# A minibinder against an RNA-binding protein from Pseudomonadota

Target sequence: MKPFALDPSMTTATGTFYPTGHVFALFANEEAARSAGQALQAQGRDDVAHATPPMILEHVVRTLGNADAPLPSVGAEGVIVRRIAQLASDGAHGLLLRATDSDAPETLRDLLQPLGPLAAFYYRRLVIEELVSAPAGPAR

Starting binder, 77 residues: RRLRIEDVLKLVRADRPAPFDPEVEDEDGLDHVTIYVPPSASPKVREAARRFAERLMRALRAEGLDGPDVQVIIRFR

Predicted structure:
């Protein structure tokens, strides 16, 4: 599993985090993220990148491309970036994995859901698919 | 601004019906359109929902409603 790094293809013209063709999934802690990454690699997903909470807050939430800017960029991708920021502030780790055009969203969800993500977002060219979301209520 | 998103949504729905009723939502002052797809929806219905979402986003972009405070999200409920 490789360390997370943004490249220009993962942002919009305005610098907003939008890794088209990728899934970004959030896990409760480092161990959960590493276990999920190992399971994904065992299933042939070799390009999984790991983002720590500080990396998420610095690079995903700050989407302007200018790290010195004090203005929030959360409005650039609206609710999804805010959700990611909340999870990272609570200690969540992220995995970024590449999806090909042959990957059906249902297949990606079936791959990810058993791994226990808090959320998983599939960034398609025009829309975002929320493949996994936090449970509607607490597990009891 | 919310009214402009709803106007575009009305036009897109009038041109071709959606399989579900899309919702204009406000979370923490961020407007977006969410399409809720039941987990039991067939692959055909899910694909129709995706095609509708793409048409809506294209229509929003044509009206200058693209980017930072406008999103179309497909969410499984």
């Amino acid at each position: 599993m490789k360390p997370f790094a943004l490249d220009p293809s993962m942002t919009t013209a305005t610098g907003t985090f939008y890794p088209t063709g990728h899934v970004f999934a959030l896990f409760a802690n480092e161990e959960a993220a590493r276990s999920a990454g190992q399971a994904l690699q065992a299933q042939g997903r070799d390009d999984v990148a790991h983002a720590t909470p500080p990396m998420i807050l610095e690079h995903v939430v700050r989407t302007l491309g200018n790290a010195d800017a004090p203005l929030p960029s959360v409005g650039a991708e609206g609710v999804i970036v805010r959700r990611i920021a909340q999870l990272a502030s609570d200690g969540a780790h992220g995995l970024l994995l590449r999806a090909t055009d042959s990957d059906a969203p249902e297949t990606l969800r079936d791959l990810l859901q058993p791994l226990g993500p808090l959320a998983a977002f599939y960034y398609r060219r025009l829309v975002i698919e929320e493949l996994v979301s936090a449970p509607a209520g607490p597990a009891r | 601004r919310r009214l402009r998103i709803e106007d575009v949504l009305k036009l897109v729905r009038a041109d071709r019906p959606a399989p579900f009723d899309p919702e204009v939502e406000d979370e923490d002052g961020l407007d977006h359109v969410t399409i809720y797809v039941p987990p039991s929806a067939s692959p055909k219905v899910r694909e129709a929902a995706r095609r509708f979402a793409e048409r809506l986003m294209r229509a929003l972009r044509a009206e200058g409603l693209d980017g930072p405070d406008v999103q179309v999200i497909i969410r499984f409920r």

The site on this RNA-binding protein centres on a strand, where target Ile128 and Glu130 form backbone hydrogen bonds with the binder's third strand. The binder's second helix covers target Leu126 and reaches the acidic Glu106 and Glu129, while its first two strands meet the target segment around Val79.

Nothing here has been assayed: the structures and all effects on binding are a model's predictions. Each candidate is made from, and compared with, the best design so far, called the working design.

## 1. Positions 54 and 68

This candidate changes glutamate 54 to arginine and proline 68 to lysine. Binder Glu54, in the second helix, rests on target Leu126, and the loop residue Pro68 touches target Ala76. All told, the variant is predicted to bind about as well as the start, which remains the working design. Arg54 still meets target Leu126, and Lys68 lies against target Thr14. Elsewhere one hydrogen bond is gained and another lost, so the changes may offset each other.

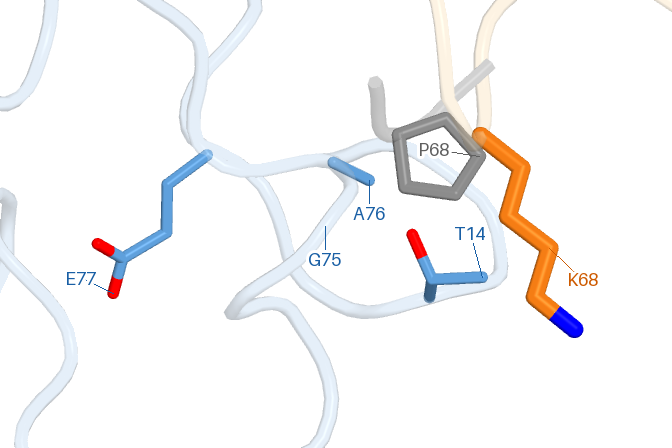
Proline 68 to lysine, with the old side chain gray, the new one orange, and target Thr14, Gly75, Ala76 and Glu77 blue. These views use one predicted model apiece and draw its polar contacts as dashes; the text follows the consensus of the predictions, so the two can differ.

## 2. Position 50

The substitution is arginine 50 to tyrosine, in the second helix. Arg50 touches target Pro105 and forms salt bridges with target Glu106 and Glu129, but sits near the like charge of target Arg124. The binder bearing tyrosine is expected to engage about as tightly as the working design, and is not kept. The ring lies against target Arg124 and Val127. New packing and reduced repulsion plausibly make up for the lost salt bridges here.

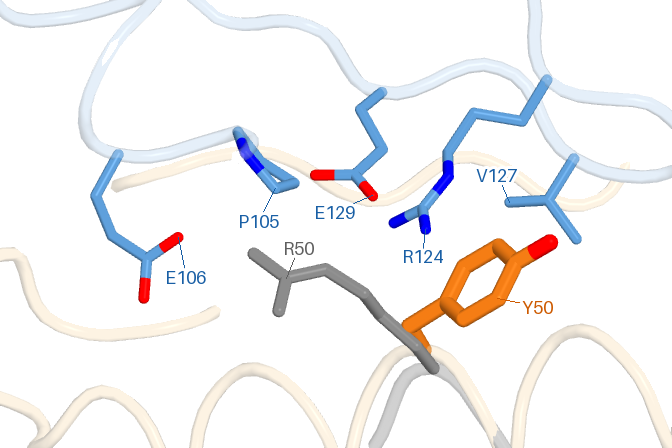
Arginine 50 to tyrosine, with target Pro105, Glu106, Arg124, Val127 and Glu129.

## 3. Position 32

Histidine 32 to tyrosine alters a second-strand residue that touches target Val79. Predicted binding stays put, as does the working design. Tyr32 touches the same valine, which suggests that either ring can supply this contact.

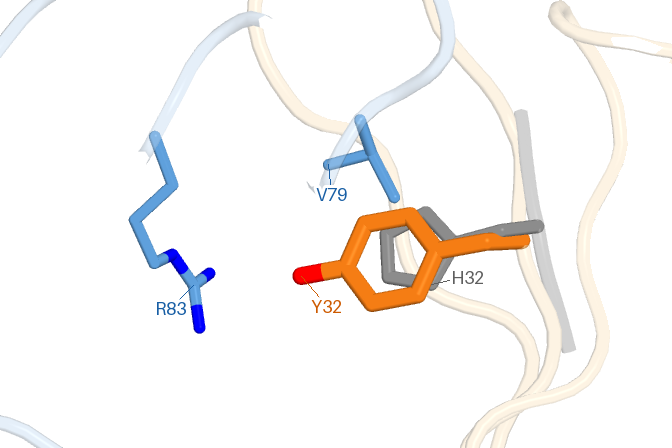
Histidine 32 to tyrosine, beside target Val79 and Arg83.

## 4. Positions 27 and 74

Glutamate 27 to lysine comes with isoleucine 74 to phenylalanine. Glu27, in the first strand, touches target Val79. Ile74, in the third, pairs its backbone with target Ile128 and Glu130 and leans on Glu129. All told, the variant is predicted to bind far more weakly, and is dropped. The model cannot place it reliably on the target. A bulky ring could disturb the strand pairing, or the charge reversal could be at fault.

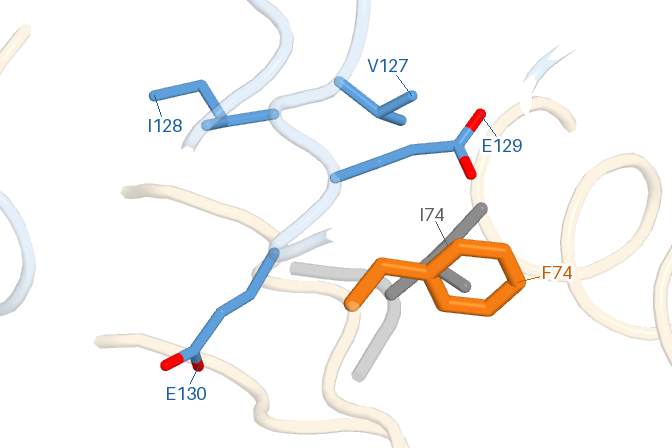
Isoleucine 74 to phenylalanine, with target Val127, Ile128, Glu129 and Glu130.

## 5. Position 57

Methionine 57 to leucine changes a second-helix residue lying against target Leu126. The binder bearing leucine is modelled to engage far less tightly than the working design, and is discarded. No dependable binding geometry emerges, so contacts cannot explain the result. Both residues are hydrophobic, and methionine's flexible, unbranched chain may fit where leucine's fork does not.

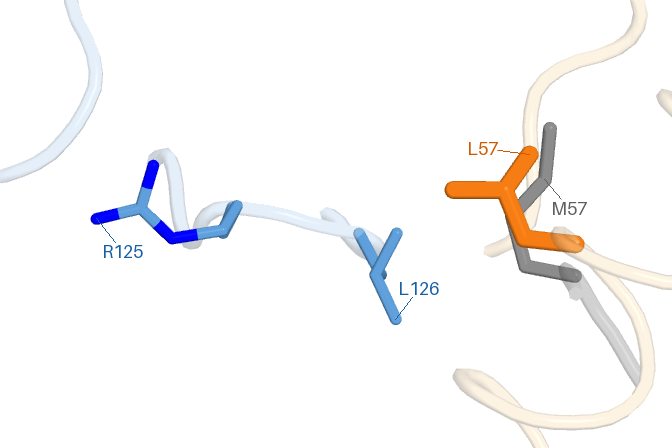
Methionine 57 to leucine, overlaid on the earlier design's pose, with target Arg125 and Leu126.

## 6. Positions 58 and 68

This candidate combines arginine 58 to leucine with proline 68 to aspartate. Arg58, in the second helix, touches target Leu126, and Pro68 touches target Ala76. Predicted binding goes up, and this becomes the working design. Leu58 gives target Leu126 a nonpolar partner, while Asp68 hydrogen-bonds to target Thr14 and Thr16. A carboxylate suits a threonine-rich loop, but either substitution could account for the gain.

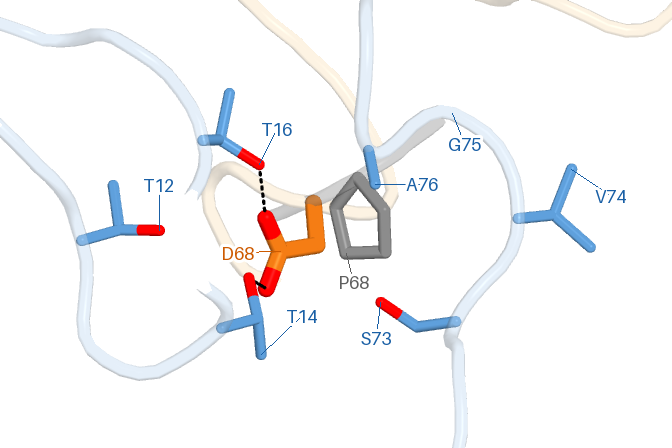
Proline 68 to aspartate, with target Thr12, Thr14, Thr16 and Ser73 through Ala76.

## 7. Position 50

Arginine 50 to tyrosine is made in the new working design, where Arg50 still pairs with target Glu106 and Glu129. All told, the variant is computed to bind more weakly, so arginine stays. Tyr50 again settles against target Arg124 and Val127. The same exchange is neutral in candidate 2, so its cost seems to depend on the rest of the binder; the local contacts do not show why.

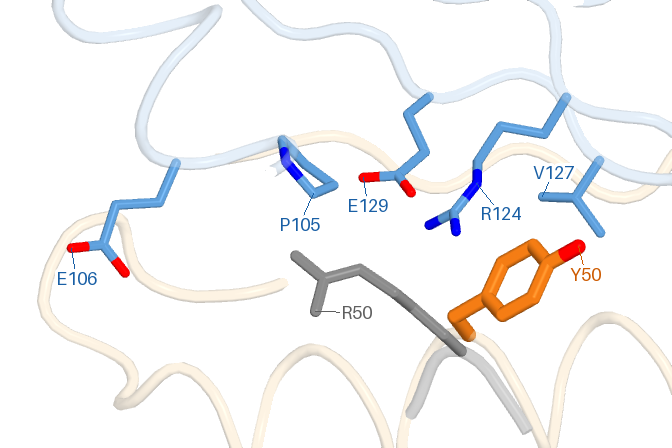
Arginine 50 to tyrosine, among target Glu106, Arg124, Val127 and Glu129.

## 8. Positions 50 and 69

Arginine 50 to lysine is paired with aspartate 69 to asparagine. Arg50 bridges target Glu106 and Glu129, whereas the binder's loop residue Asp69 has no stable contact. The binder bearing both is predicted to engage less tightly than the working design, and is set aside. Lys50 loses the salt bridges yet stays near target Arg124, and Asn69 only grazes target Ala76. Positive charge alone may not replace arginine's reach and broad guanidinium group, though the lysine is not tested alone.

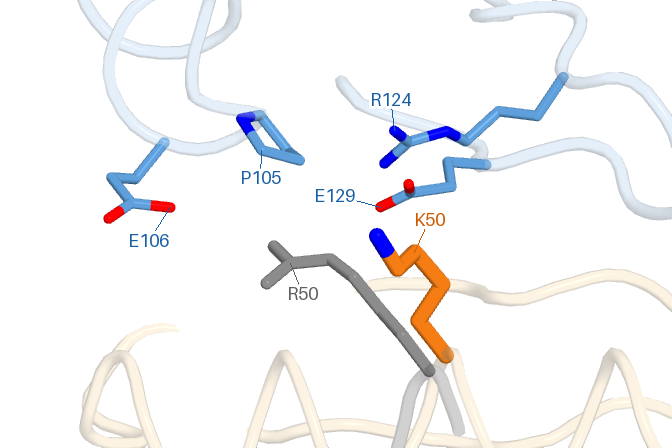
Arginine 50 to lysine, with target Pro105, Glu106, Arg124 and Glu129.

## 9. Positions 30 and 32

Two second-strand residues change: leucine 30 to methionine and histidine 32 to tyrosine. Leu30 touches target Gly75, Gly78, Val79 and Arg82, and His32 touches the same valine. Predicted binding goes up sharply, and both substitutions are carried forward.

The binder shifts on the target. Tyr32 now spans target Val79, Ile80 and Val81, while Met30 only brushes target Thr16 and Leu64. Binder Glu25, Glu27 and Gln71 gain contacts with target Val79, Arg82 and Tyr18, respectively. Since Tyr32 alone is neutral in candidate 3, replacing Leu30 may allow a position in which the ring covers more hydrophobic surface.

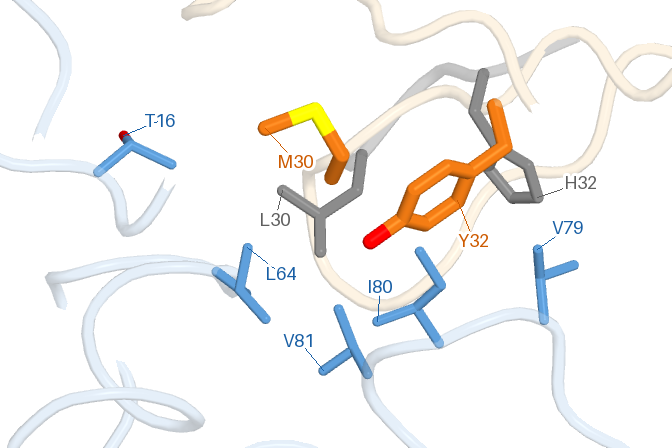
Leucine 30 to methionine and histidine 32 to tyrosine, with the old binder overlaid on the new pose beside target Thr16, Leu64 and Val79 through Val81.

## 10. Positions 34 and 50

Threonine 34 to histidine accompanies arginine 50 to tyrosine. Thr34, in the second strand, skims target Val79, and Arg50 pairs with target Glu106 and Glu129. All told, the variant is expected to bind more weakly, and is not kept. His34 reaches target Ile80, but Tyr50 gives up the salt bridges and binder Tyr32 loses target Val79 and Val81. Either loss could contribute.

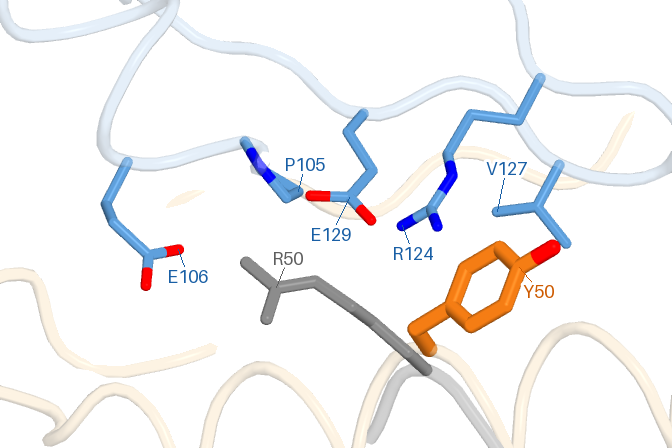
Arginine 50 to tyrosine, near target Pro105, Glu106, Arg124, Val127 and Glu129.

## 11. Position 50

Arginine 50 to tyrosine now comes alone, replacing the partner of target Glu106 and Glu129. The binder bearing it is predicted to engage far less tightly than the working design, which stands. Tyr50 meets target Arg124 and Val127, the binder shifts, and its Glu25 and Glu27 leave target Val79. In this design, the salt bridges may help hold distant contacts in place.

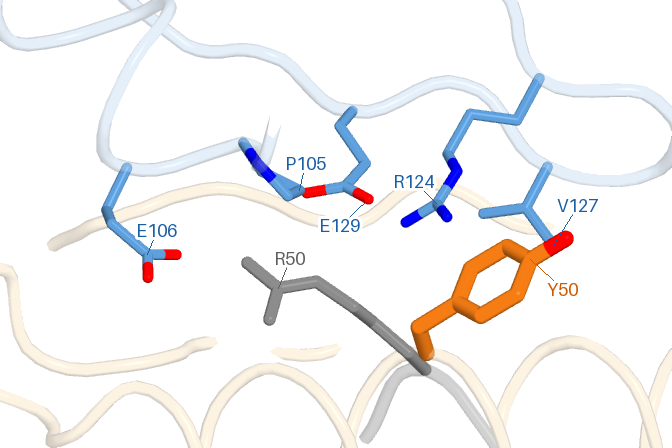
Arginine 50 to tyrosine, shown with target Glu106, Arg124, Val127 and Glu129.

## 12. Position 38

Proline 38 to alanine alters a binder loop residue with no lasting target contact. Modelled binding goes down, so proline stays. Ala38 makes no lasting contact either, although binder Tyr32 loses target Val81. The contacts explain little; proline's rigidity may support the binder's shape.

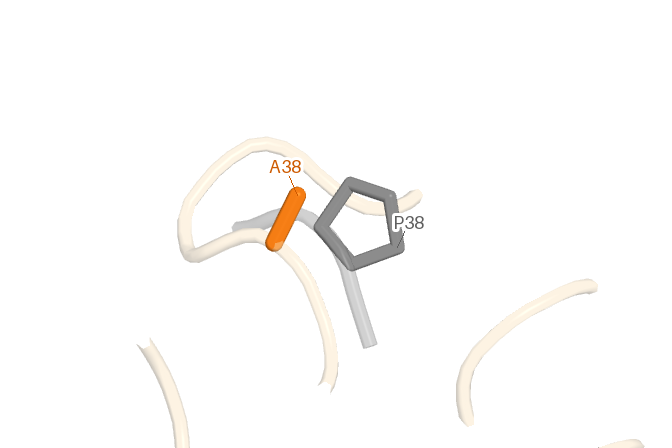
Proline 38 to alanine, with no target residue close enough to draw.

## 13. Position 27

The substitution is glutamate 27 to alanine. Glu27 lies against target Gly78, Val79 and Arg82 and hydrogen-bonds to the target backbone from Val79 through Arg82. All told, the variant is predicted to bind much as before, and is not adopted. Ala27 retains only the contact with target Val79. The hydrogen bonds may do little more than repay the cost of taking a carboxylate out of water.

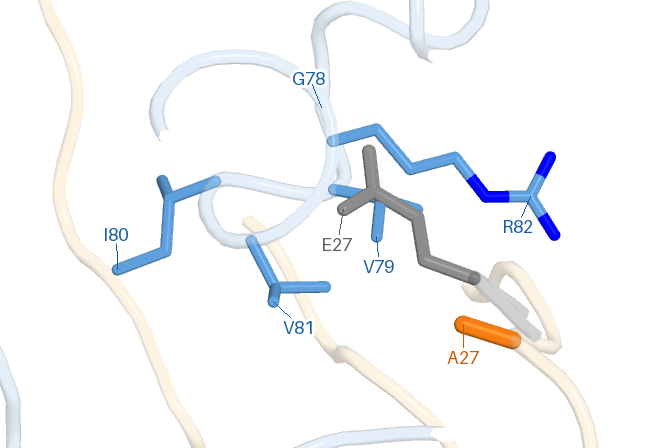
Glutamate 27 to alanine, with target Gly78 through Arg82.

## 14. Position 76

Phenylalanine 76 to valine changes a third-strand residue resting on target Glu129. The binder bearing valine is computed to engage more tightly, and becomes the working design. Val76 makes a backbone hydrogen bond to target Glu130 and touches Ser133, while binder Arg46 gains a salt bridge with target Glu106. Valine is smaller and favors strand geometry, which probably helps the end of the strand settle against the target.

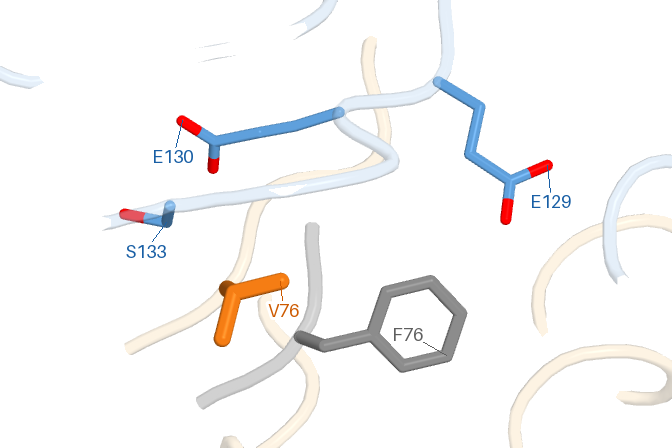
Phenylalanine 76 to valine, with target Glu129, Glu130 and Ser133.

## 15. Position 11

Leucine 11 to tyrosine alters a first-helix residue with no stable target contact. Predicted binding goes down, and leucine is retained. Tyr11 also stays off the target, but contacts rearrange elsewhere, including the loss of binder Arg46's salt bridge with target Glu106. The larger side chain may act indirectly, by disturbing the binder's own packing.

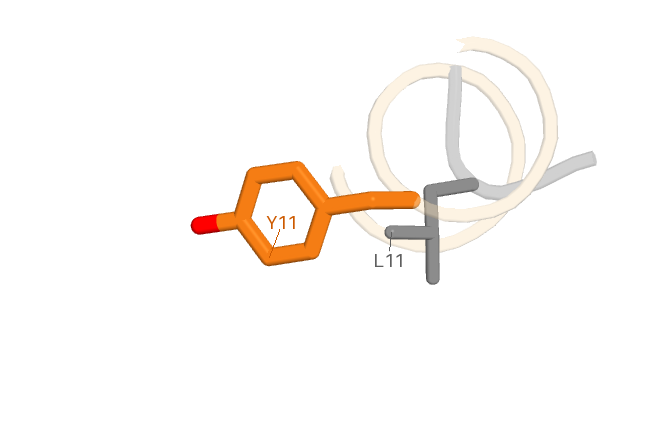
Leucine 11 to tyrosine, with no target residue near enough to show.

## 16. Positions 50 and 74

Arginine 50 to tyrosine is combined with isoleucine 74 to leucine. Arg50 bridges target Glu106 and Glu129, and Ile74 pairs with target Ile128 and Glu130. All told, the variant is expected to bind about equally well, leaving the working design unchanged. Leu74 preserves the backbone pairing, Tyr50 meets target Arg124 and Val127, and binder Thr34 gains a hydrogen bond to target Gly78. These contacts may offset the lost salt bridges, but leucine's contribution is not isolated.

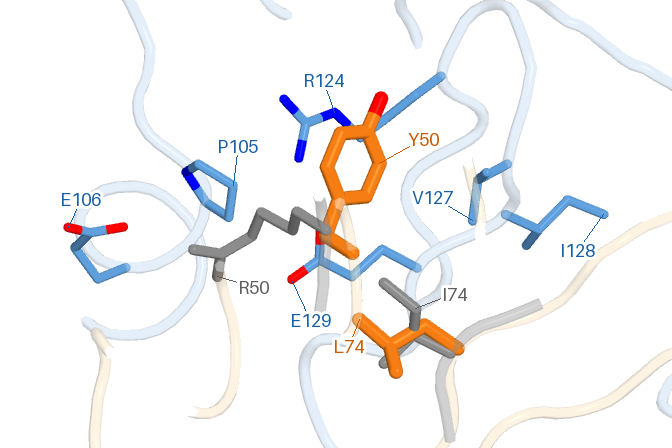
Arginine 50 to tyrosine and isoleucine 74 to leucine, with target Glu106, Arg124 and Val127 through Glu129.

## 17. Positions 34 and 75

This candidate changes threonine 34 to serine and arginine 75 to tyrosine. Thr34 grazes target Gly78. Arg75, in the third strand, forms a salt bridge with target Glu130, bonds to the backbone of target Glu77, and touches target Gly78 and Ile80. The binder bearing both is predicted to engage far less tightly, and is dropped. Ser34 has no stable contact, and Tyr75 bonds to the backbone of target Gly78 and Ile80 but cannot form the salt bridge. That loss is a likely cause, though serine may share responsibility.

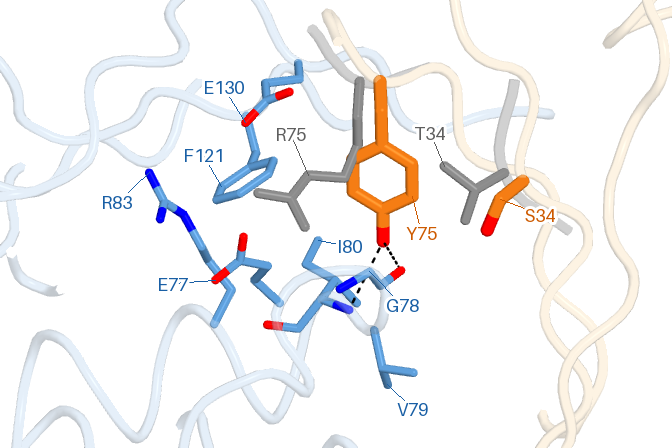
Arginine 75 to tyrosine and threonine 34 to serine, with target Glu77 through Ile80, Arg83, Phe121 and Glu130.

## 18. Positions 27 and 28

Glutamate 27 to alanine comes with aspartate 28 to glycine. Glu27 now hydrogen-bonds to target Ser73 and touches target Val79, while Asp28, in the adjoining binder loop, has no lasting contact. Predicted binding stays put, and neither substitution is kept. Ala27 meets target Glu77, Gly28 brushes target Gly75 and Ala76, and binder Glu25 gains a salt bridge with target Arg82. This edge of the interface seems to allow several comparable arrangements.

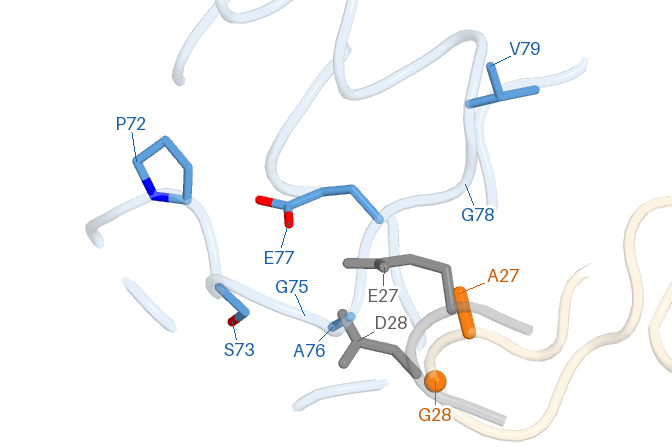
Glutamate 27 to alanine and aspartate 28 to glycine, with target Pro72, Ser73 and Gly75 through Val79.

## The final design

Candidate 14 is the best overall, with predicted binding far stronger than the start's. It carries leucine 30 to methionine, histidine 32 to tyrosine, arginine 58 to leucine, proline 68 to aspartate and phenylalanine 76 to valine.

Final sequence: RRLRIEDVLKLVRADRPAPFDPEVEDEDGMDYVTIYVPPSASPKVREAARRFAERLMLALRAEGLDGDDVQVIIRVR

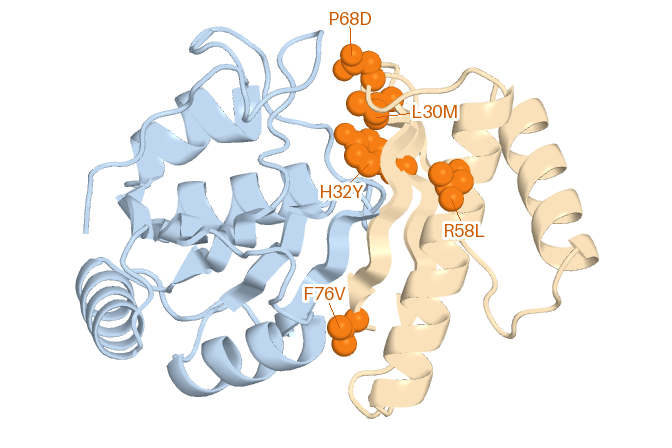
The final complex, with the target pale blue, the binder pale orange and side chains that differ from the start as orange spheres.

## What this target wants from a binder

The predictions favor a strand at binder positions 72 to 76 that pairs with target Ile128 and Glu130. Isoleucine, or possibly leucine, suits position 74, arginine at 75 pairs with target Glu130, and valine is preferred over phenylalanine at 76.

On the binder's second helix, they favor Met57 and Leu58 against target Leu126, and Arg50 facing target Glu106 and Glu129. Variants with tyrosine at 50 range from neutral to far weaker in predicted binding. Binder Asp68 suits the target's threonine loop and Tyr32 its hydrophobic Val79, although these gains come in pairs, Asp68 with Leu58 and Tyr32 with Met30.

Binder positions 27 and 28 appear to tolerate small residues. The predictions argue against leucine at 57, and against the pairs Lys27 with Phe74, Ser34 with Tyr75, and Lys50 with Asn69. They also favor keeping binder Leu11 and Pro38, even though neither makes a lasting contact with the target.